# Designing a minibinder against a DUF2958 protein

The target is a DUF2958 domain-containing protein from Bacillus, possibly just one domain of it.

Target sequence: MELITKSIIENTPGLYETEETPIGEKVVTAKYFAGAFTWYMTEYDPKTKIAYGYVDNLSDPMLSEWGTFSIQEFEDYNKTNSFPMIERDLYFDPVKFKELKIPGMW

Starting binder, 84 residues: EIEFEVYVVKKEDGGYMVIAKAEDPEYIRKYAVYKDKDGNVSFKAKQRPKDKQGGSKFIEVSEETKEQLLKVYDEAVEEYKKLQ

Predicted structure:
Amino acid sequence: MELITKSIIENTPGLYETEETPIGEKVVTAKYFAGAFTWYMTEYDPKTKIAYGYVDNLSDPMLSEWGTFSIQEFEDYNKTNSFPMIERDLYFDPVKFKELKIPGMW
Amino acid sequence: EIEFEVYVVKKEDGGYMVIAKAEDPEYIRKYAVYKDKDGNVSFKAKQRPKDKQGGSKFIEVSEETKEQLLKVYDEAVEEYKKLQ
Repeated sequence: MELITKSIIENTPGLYETEETPIGEKVVTAKYFAGAFTWYMTEYDPKTKIAYGYVDNLSDPMLSEWGTFSIQEFEDYNKTNSFPMIERDLYFDPVKFKELKIPGMW
Repeated sequence: EIEFEVYVVKKEDGGYMVIAKAEDPEYIRKYAVYKDKDGNVSFKAKQRPKDKQGGSKFIEVSEETKEQLLKVYDEAVEEYKKLQ
């Protein structure tokens, strides 16, 4: 499955471009998941394949945090037939972070 | 007295984790209280500056806050169980 689409590239600000946007107002343009982890993308650099967003850890919500993650590392991980594979939520529509109402979001 | 936004997470081992979020004008704080099925209790807390993504760090939980969090834990878990 493709983890990055043309639509995601076109609709996602580059790294640091939402720095002045309040956290709740940032638009989440892609959602990824594997096991207890969910990644909500708000920024992406297609040259480096580095994304920025909210990483939600359902196993330990104290570890849920904003940070960078590498789409290249996701792709490399999936090539190893590892389980669970990292998947993109195909039915996810862009939405402001505050509207997700993620338990323990900060 | 701290006002908390509270959630309950039931763990696979049968214990419960209560997440309590609070803020003041400068910081957002997130606390966790975990009791396992045998009654062992642990506390964690993080804080981060408001309106910034970064600068979060674990902080110590005062004994006064631990006492408040235990009361929050009991009430939250009791309510969670009633809704099941």

The site includes the target's stretch from L58 to W66, its tail from P103 to W106, and a patch comprising Y16, I23, E43, Y52 and Y54. All structures here are computed, and every outcome is a prediction drawn from the modelled interface, not a measurement.

Each variant makes one or more swaps in the best binder design so far and is compared with it.

## Y7A

Should Y7A be avoided?

Prediction: Not necessarily; it is neutral. On the binder's first strand, tyrosine rests against target P103 and G104, while alanine meets P103 and W106. Binder K21 and K30 each lose a hydrogen bond, but binder E5 gains one to target W106. These shifts may cancel, and the swap is not kept.

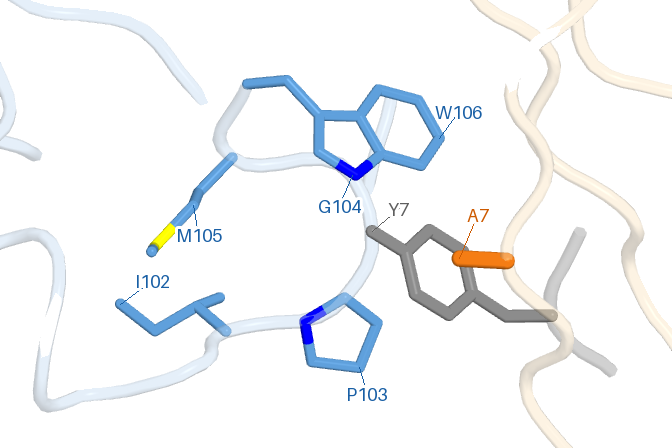
Y7A beside target P103, G104 and W106, with the old side chain gray, the new one orange and target residues blue. Dashes in these pictures mark polar contacts in a single prediction; only those that persist from model to model count as bonds in the text.

## R48V

How does R48V alter the way the binder recognises the target?

Prediction: Recognition worsens, and no reliable binding arrangement emerges. Arginine, on the fourth strand, lies against target W106 and hydrogen-bonds to its backbone. Valine is probably too short for the first job, and its side chain cannot do the second.

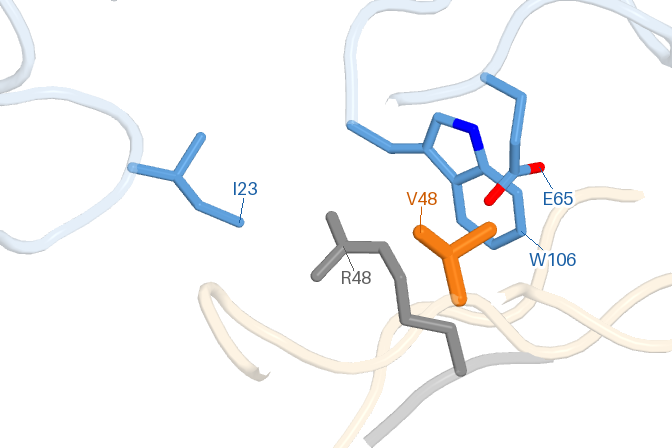
R48V, overlaid on the earlier design's pose, near target I23, E65 and W106.

## K11M+I19N+A32L

Which better describes K11M+I19N+A32L: a stronger binder than the best design so far, or a weaker one?

Prediction: A weaker one, with an uncertain placement. Binder K11 ordinarily hydrogen-bonds to the backbone of target S59, I19 covers target P61 and M62, and A32 touches M62. Removing a donor, adding polarity or crowding M62 could each hurt; this variant cannot separate them.

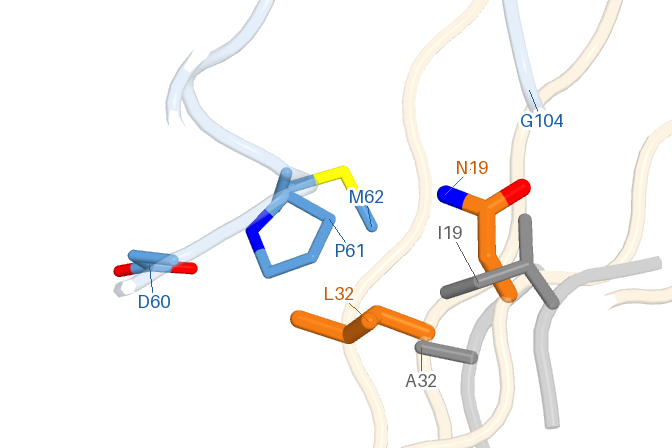
I19N and A32L around target D60, P61, M62 and G104.

## K52L

What is the verdict on K52L: a help, a hindrance, or neither?

Prediction: Neither, really. This loop lysine only grazes target I23, whereas leucine settles against I23 and W66. Neighbouring binder Q53 loses its contacts with target K26 and Y52, however, perhaps offsetting the gain. Lysine stays.

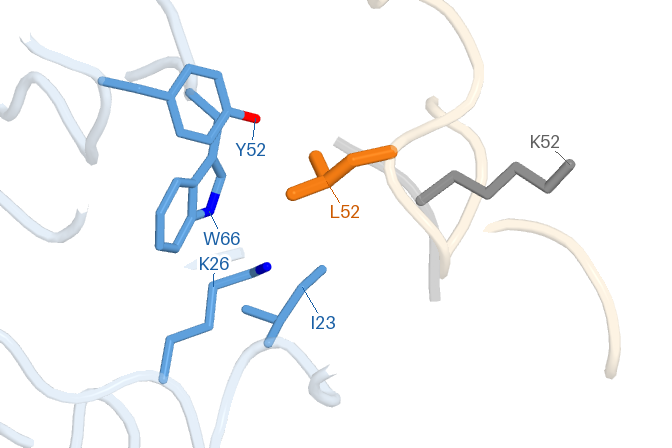
K52L near target I23, K26, Y52 and W66.

## S56M

Is S56M a swap to avoid?

Prediction: Yes, binding drops, and the model cannot place the binder with confidence. The loop serine hydrogen-bonds to target E65 and sits against W106. Methionine lacks the hydroxyl and may be too bulky for the space.

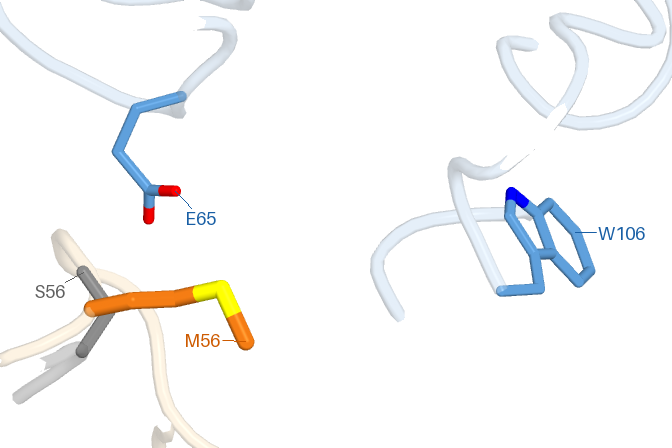
S56M beside target E65 and W106.

## F58Y

What does F58Y do to recognition of the target?

Prediction: Recognition is essentially unchanged. The loop phenylalanine brushes target M62, and tyrosine brushes both M62 and L63. Binder V9 picks up target P61, but the added hydroxyl seems to find no partner. Phenylalanine stays.

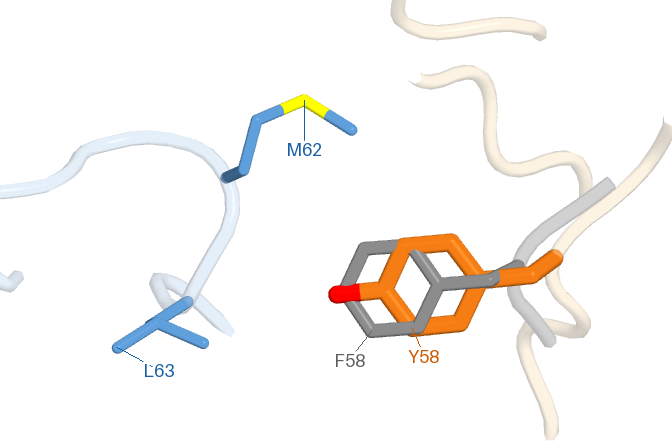
F58Y near target M62 and L63.

## K21L+A45Y+K46V

Is K21L+A45Y+K46V a stronger binder or a weaker one?

Prediction: A weaker one, with no dependable pose. Binder K21 normally hydrogen-bonds to the backbone of target M105, while A45 scarcely reaches M62. Binder K46 does much more, bonding to the target's M62 backbone, lying against M62 and W106, and forming a salt bridge with E65. Its loss is a plausible cause, though it is not isolated.

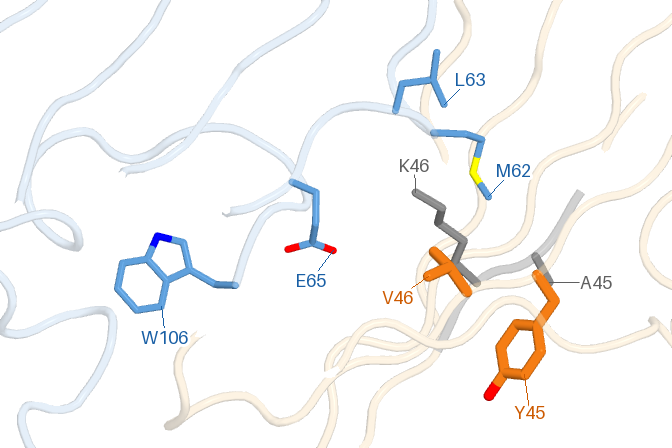
K46V and A45Y near target M62, L63, E65 and W106.

## K21L+K30H+K52L

Does K21L+K30H+K52L help binding, hinder it, or do neither?

Prediction: It hinders, leaving the placement in doubt. K52L alone is neutral, so suspicion falls on the other swaps. Binder K30, on the third strand, hydrogen-bonds to the backbones of target P61 and G104 while touching M62 and W106. Histidine may lack that reach, but losing K21 could also matter.

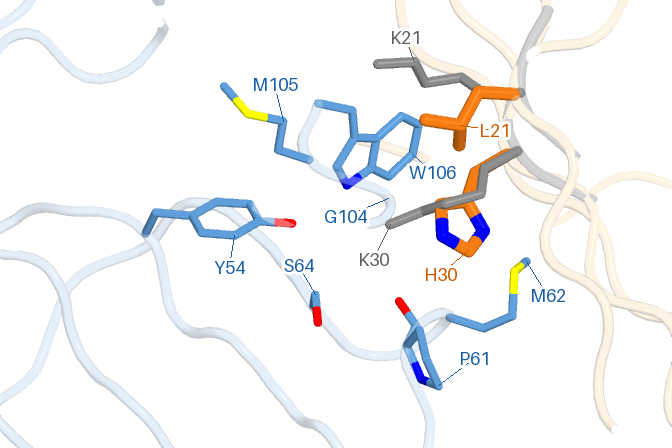
K30H and K21L, overlaid on the earlier design's pose, near target P61, M62, G104, M105 and W106.

## Y7S+I19L+Q53R

Should Y7S+I19L+Q53R be avoided?

Prediction: No, it boosts binding. Binder S7 keeps target P103 and now hydrogen-bonds to the G104 backbone. Binder L19 adds target G104 to P61 and M62. In the loop, R53 trades glutamine's contact with target K26 for Y16, retains Y52, adds a backbone hydrogen bond there and forms a salt bridge with E43. Binder R48 also pairs with target E65. Credit cannot be divided, and all three swaps carry forward.

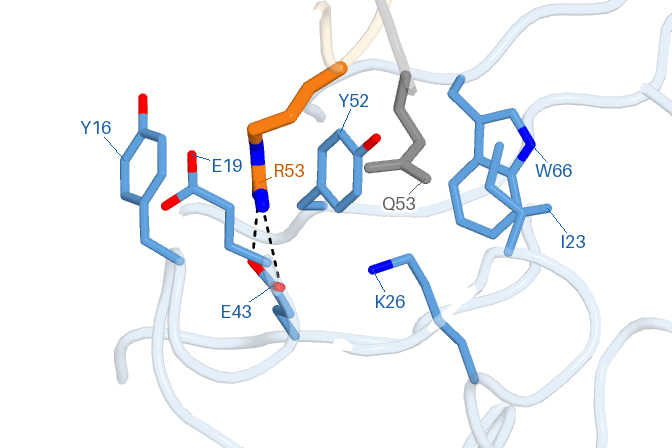
Q53R among target Y16, K26, E43 and Y52.

## R29K+A32V+R53L

How does R29K+A32V+R53L affect recognition?

Prediction: Recognition worsens sharply. Position 29 contributes little contact either way, and V32 touches target M62 as alanine does. Binder L53 meets target I23, Y52 and W66 but gives up Y16, the Y52 hydrogen bond and the E43 salt bridge. Binder S7 loses its hydrogen bond, and L19 and K30 leave target M62. The lost charge is one suspect, but crowding by valine is also possible.

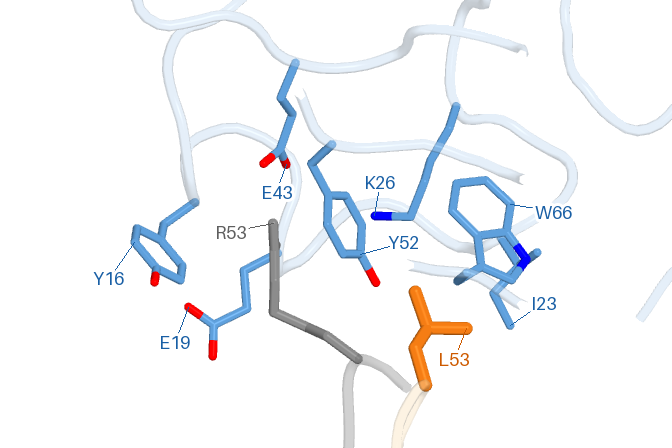
R53L among target Y16, I23, E43, Y52 and W66.

## I28V

Does I28V make a stronger binder or a weaker one?

Prediction: A stronger one. In the best design so far, this third-strand isoleucine hardly touches target W106, while valine nestles against it. The smaller side chain may allow a closer fit, though the contact change is modest. The swap carries forward.

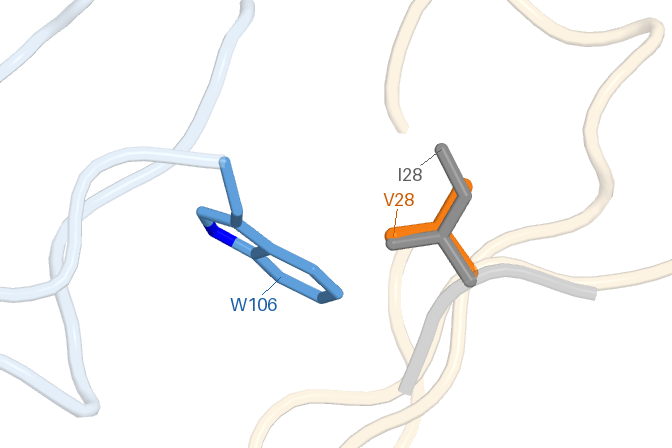
I28V beside target W106.

## L19N

What is the verdict on L19N: help, hindrance, or neither?

Prediction: A serious hindrance, with no trustworthy pose. Leucine, on the second strand, covers target P61, M62 and G104. A polar amide probably suits this greasy surface poorly, which also fits the result of K11M+I19N+A32L.

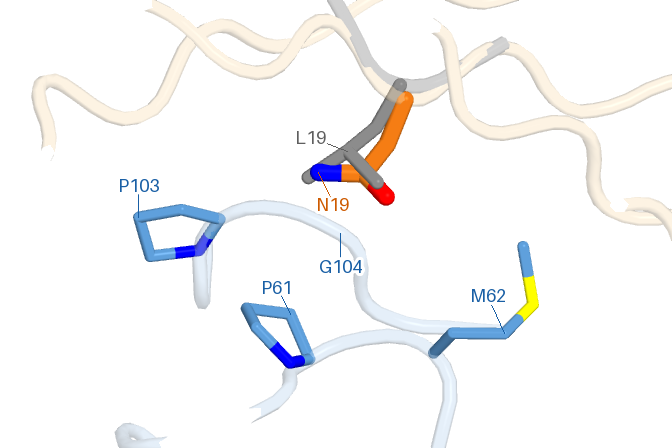
L19N near target P61, M62, P103 and G104.

## L19Y

Is L19Y worth avoiding?

Prediction: Not necessarily; it is neutral. Tyrosine covers the same target residues as leucine, suggesting that nonpolar surface matters more than exact shape. Elsewhere, binder R53 gains a salt bridge with target E19 but nears the like-charged target K26, and binder V28 leaves target W106. Leucine stays.

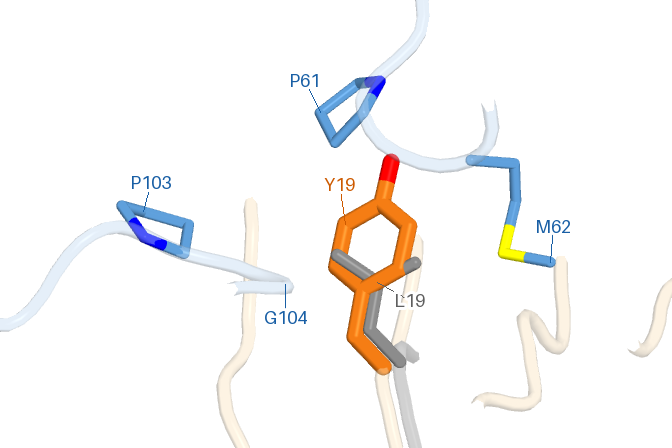
L19Y near target P61, M62, P103 and G104.

## R48H

How does R48H change recognition of the target?

Prediction: Recognition becomes far worse. Both side chains lie against target W106, so the contacts do not explain the drop. Together with R48V, it suggests that arginine's length or positive charge matters here.

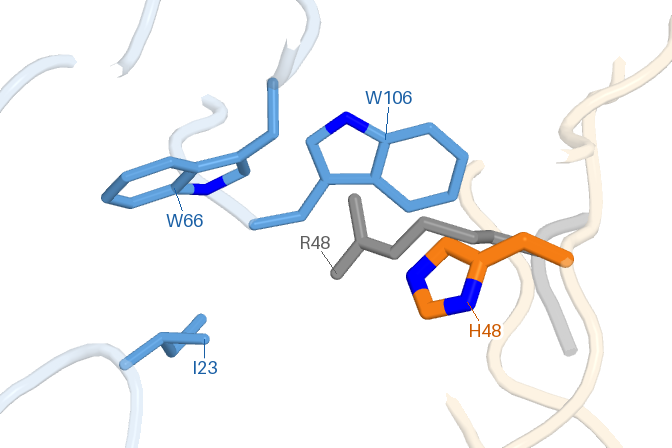
R48H near target I23, W66 and W106.

## K44R

Which describes K44R better: a stronger binder or a weaker one?

Prediction: A stronger one. Both residues, on the fourth strand, form a salt bridge with target D60 and touch M62. Arginine's broader charged group may hold the aspartate better, and binder F58 now settles onto target M62. The swap carries forward.

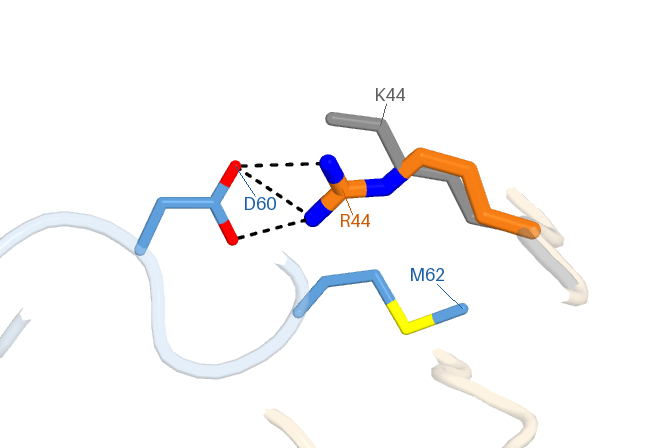
K44R beside target D60 and M62.

## K11I+R44K+R53F

Is K11I+R44K+R53F a help, a hindrance, or neither?

Prediction: A major hindrance. Binder I11 touches target P61 but forfeits the hydrogen bond to S59. Binder K44 retains target M62 but here misses D60. Binder F53 keeps target Y16 and Y52 without pairing with E43. Packing apparently cannot replace these polar links, although their individual shares are unknown.

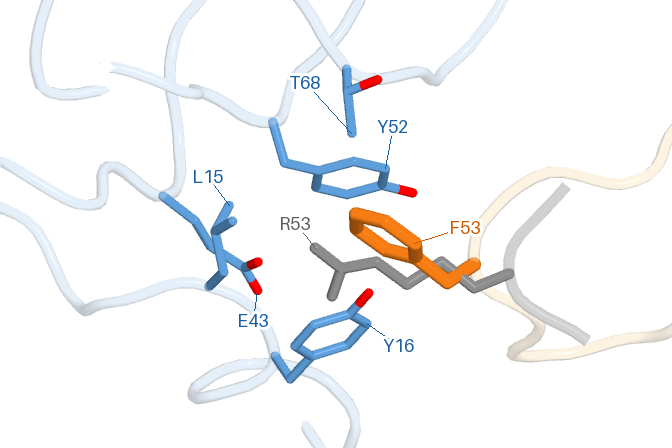
R53F among target L15, Y16, E43 and Y52.

## The resulting design

The best design overall carries Y7S+I19L+I28V+K44R+Q53R. It is predicted to bind far better than the start, with a confidently modelled interface.

Final sequence: EIEFEVSVVKKEDGGYMVLAKAEDPEYVRKYAVYKDKDGNVSFRAKQRPKDKRGGSKFIEVSEETKEQLLKVYDEAVEEYKKLQ

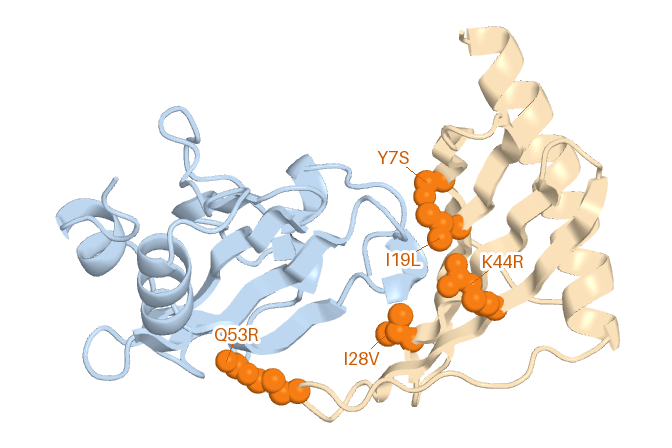
The final complex, with the target pale blue, the binder pale orange and the side chains that differ from the start as orange spheres.

## What this target wants

The predictions favor long, positively charged binder side chains that combine packing with polar bonds. R44 pairs with target D60, K46 and R48 with E65, and R53 with E43, while K30 bridges the target backbone at P61 and G104. Single swaps support arginine at 44 and 48; the evidence for K11, K21, K30, K46 and R53 comes from contacts and combined swaps.

Around target P61, M62 and the tail, the models favor a largely nonpolar residue at binder position 19, valine over isoleucine at 28, and a small hydrogen-bonding serine at 56. Positions 7, 52 and 58 tolerate the alternatives tried.

The predictions argue against asparagine at 19, valine or histidine at 48, methionine at 56, and combinations that trade the binder's charged contacts for purely hydrophobic ones.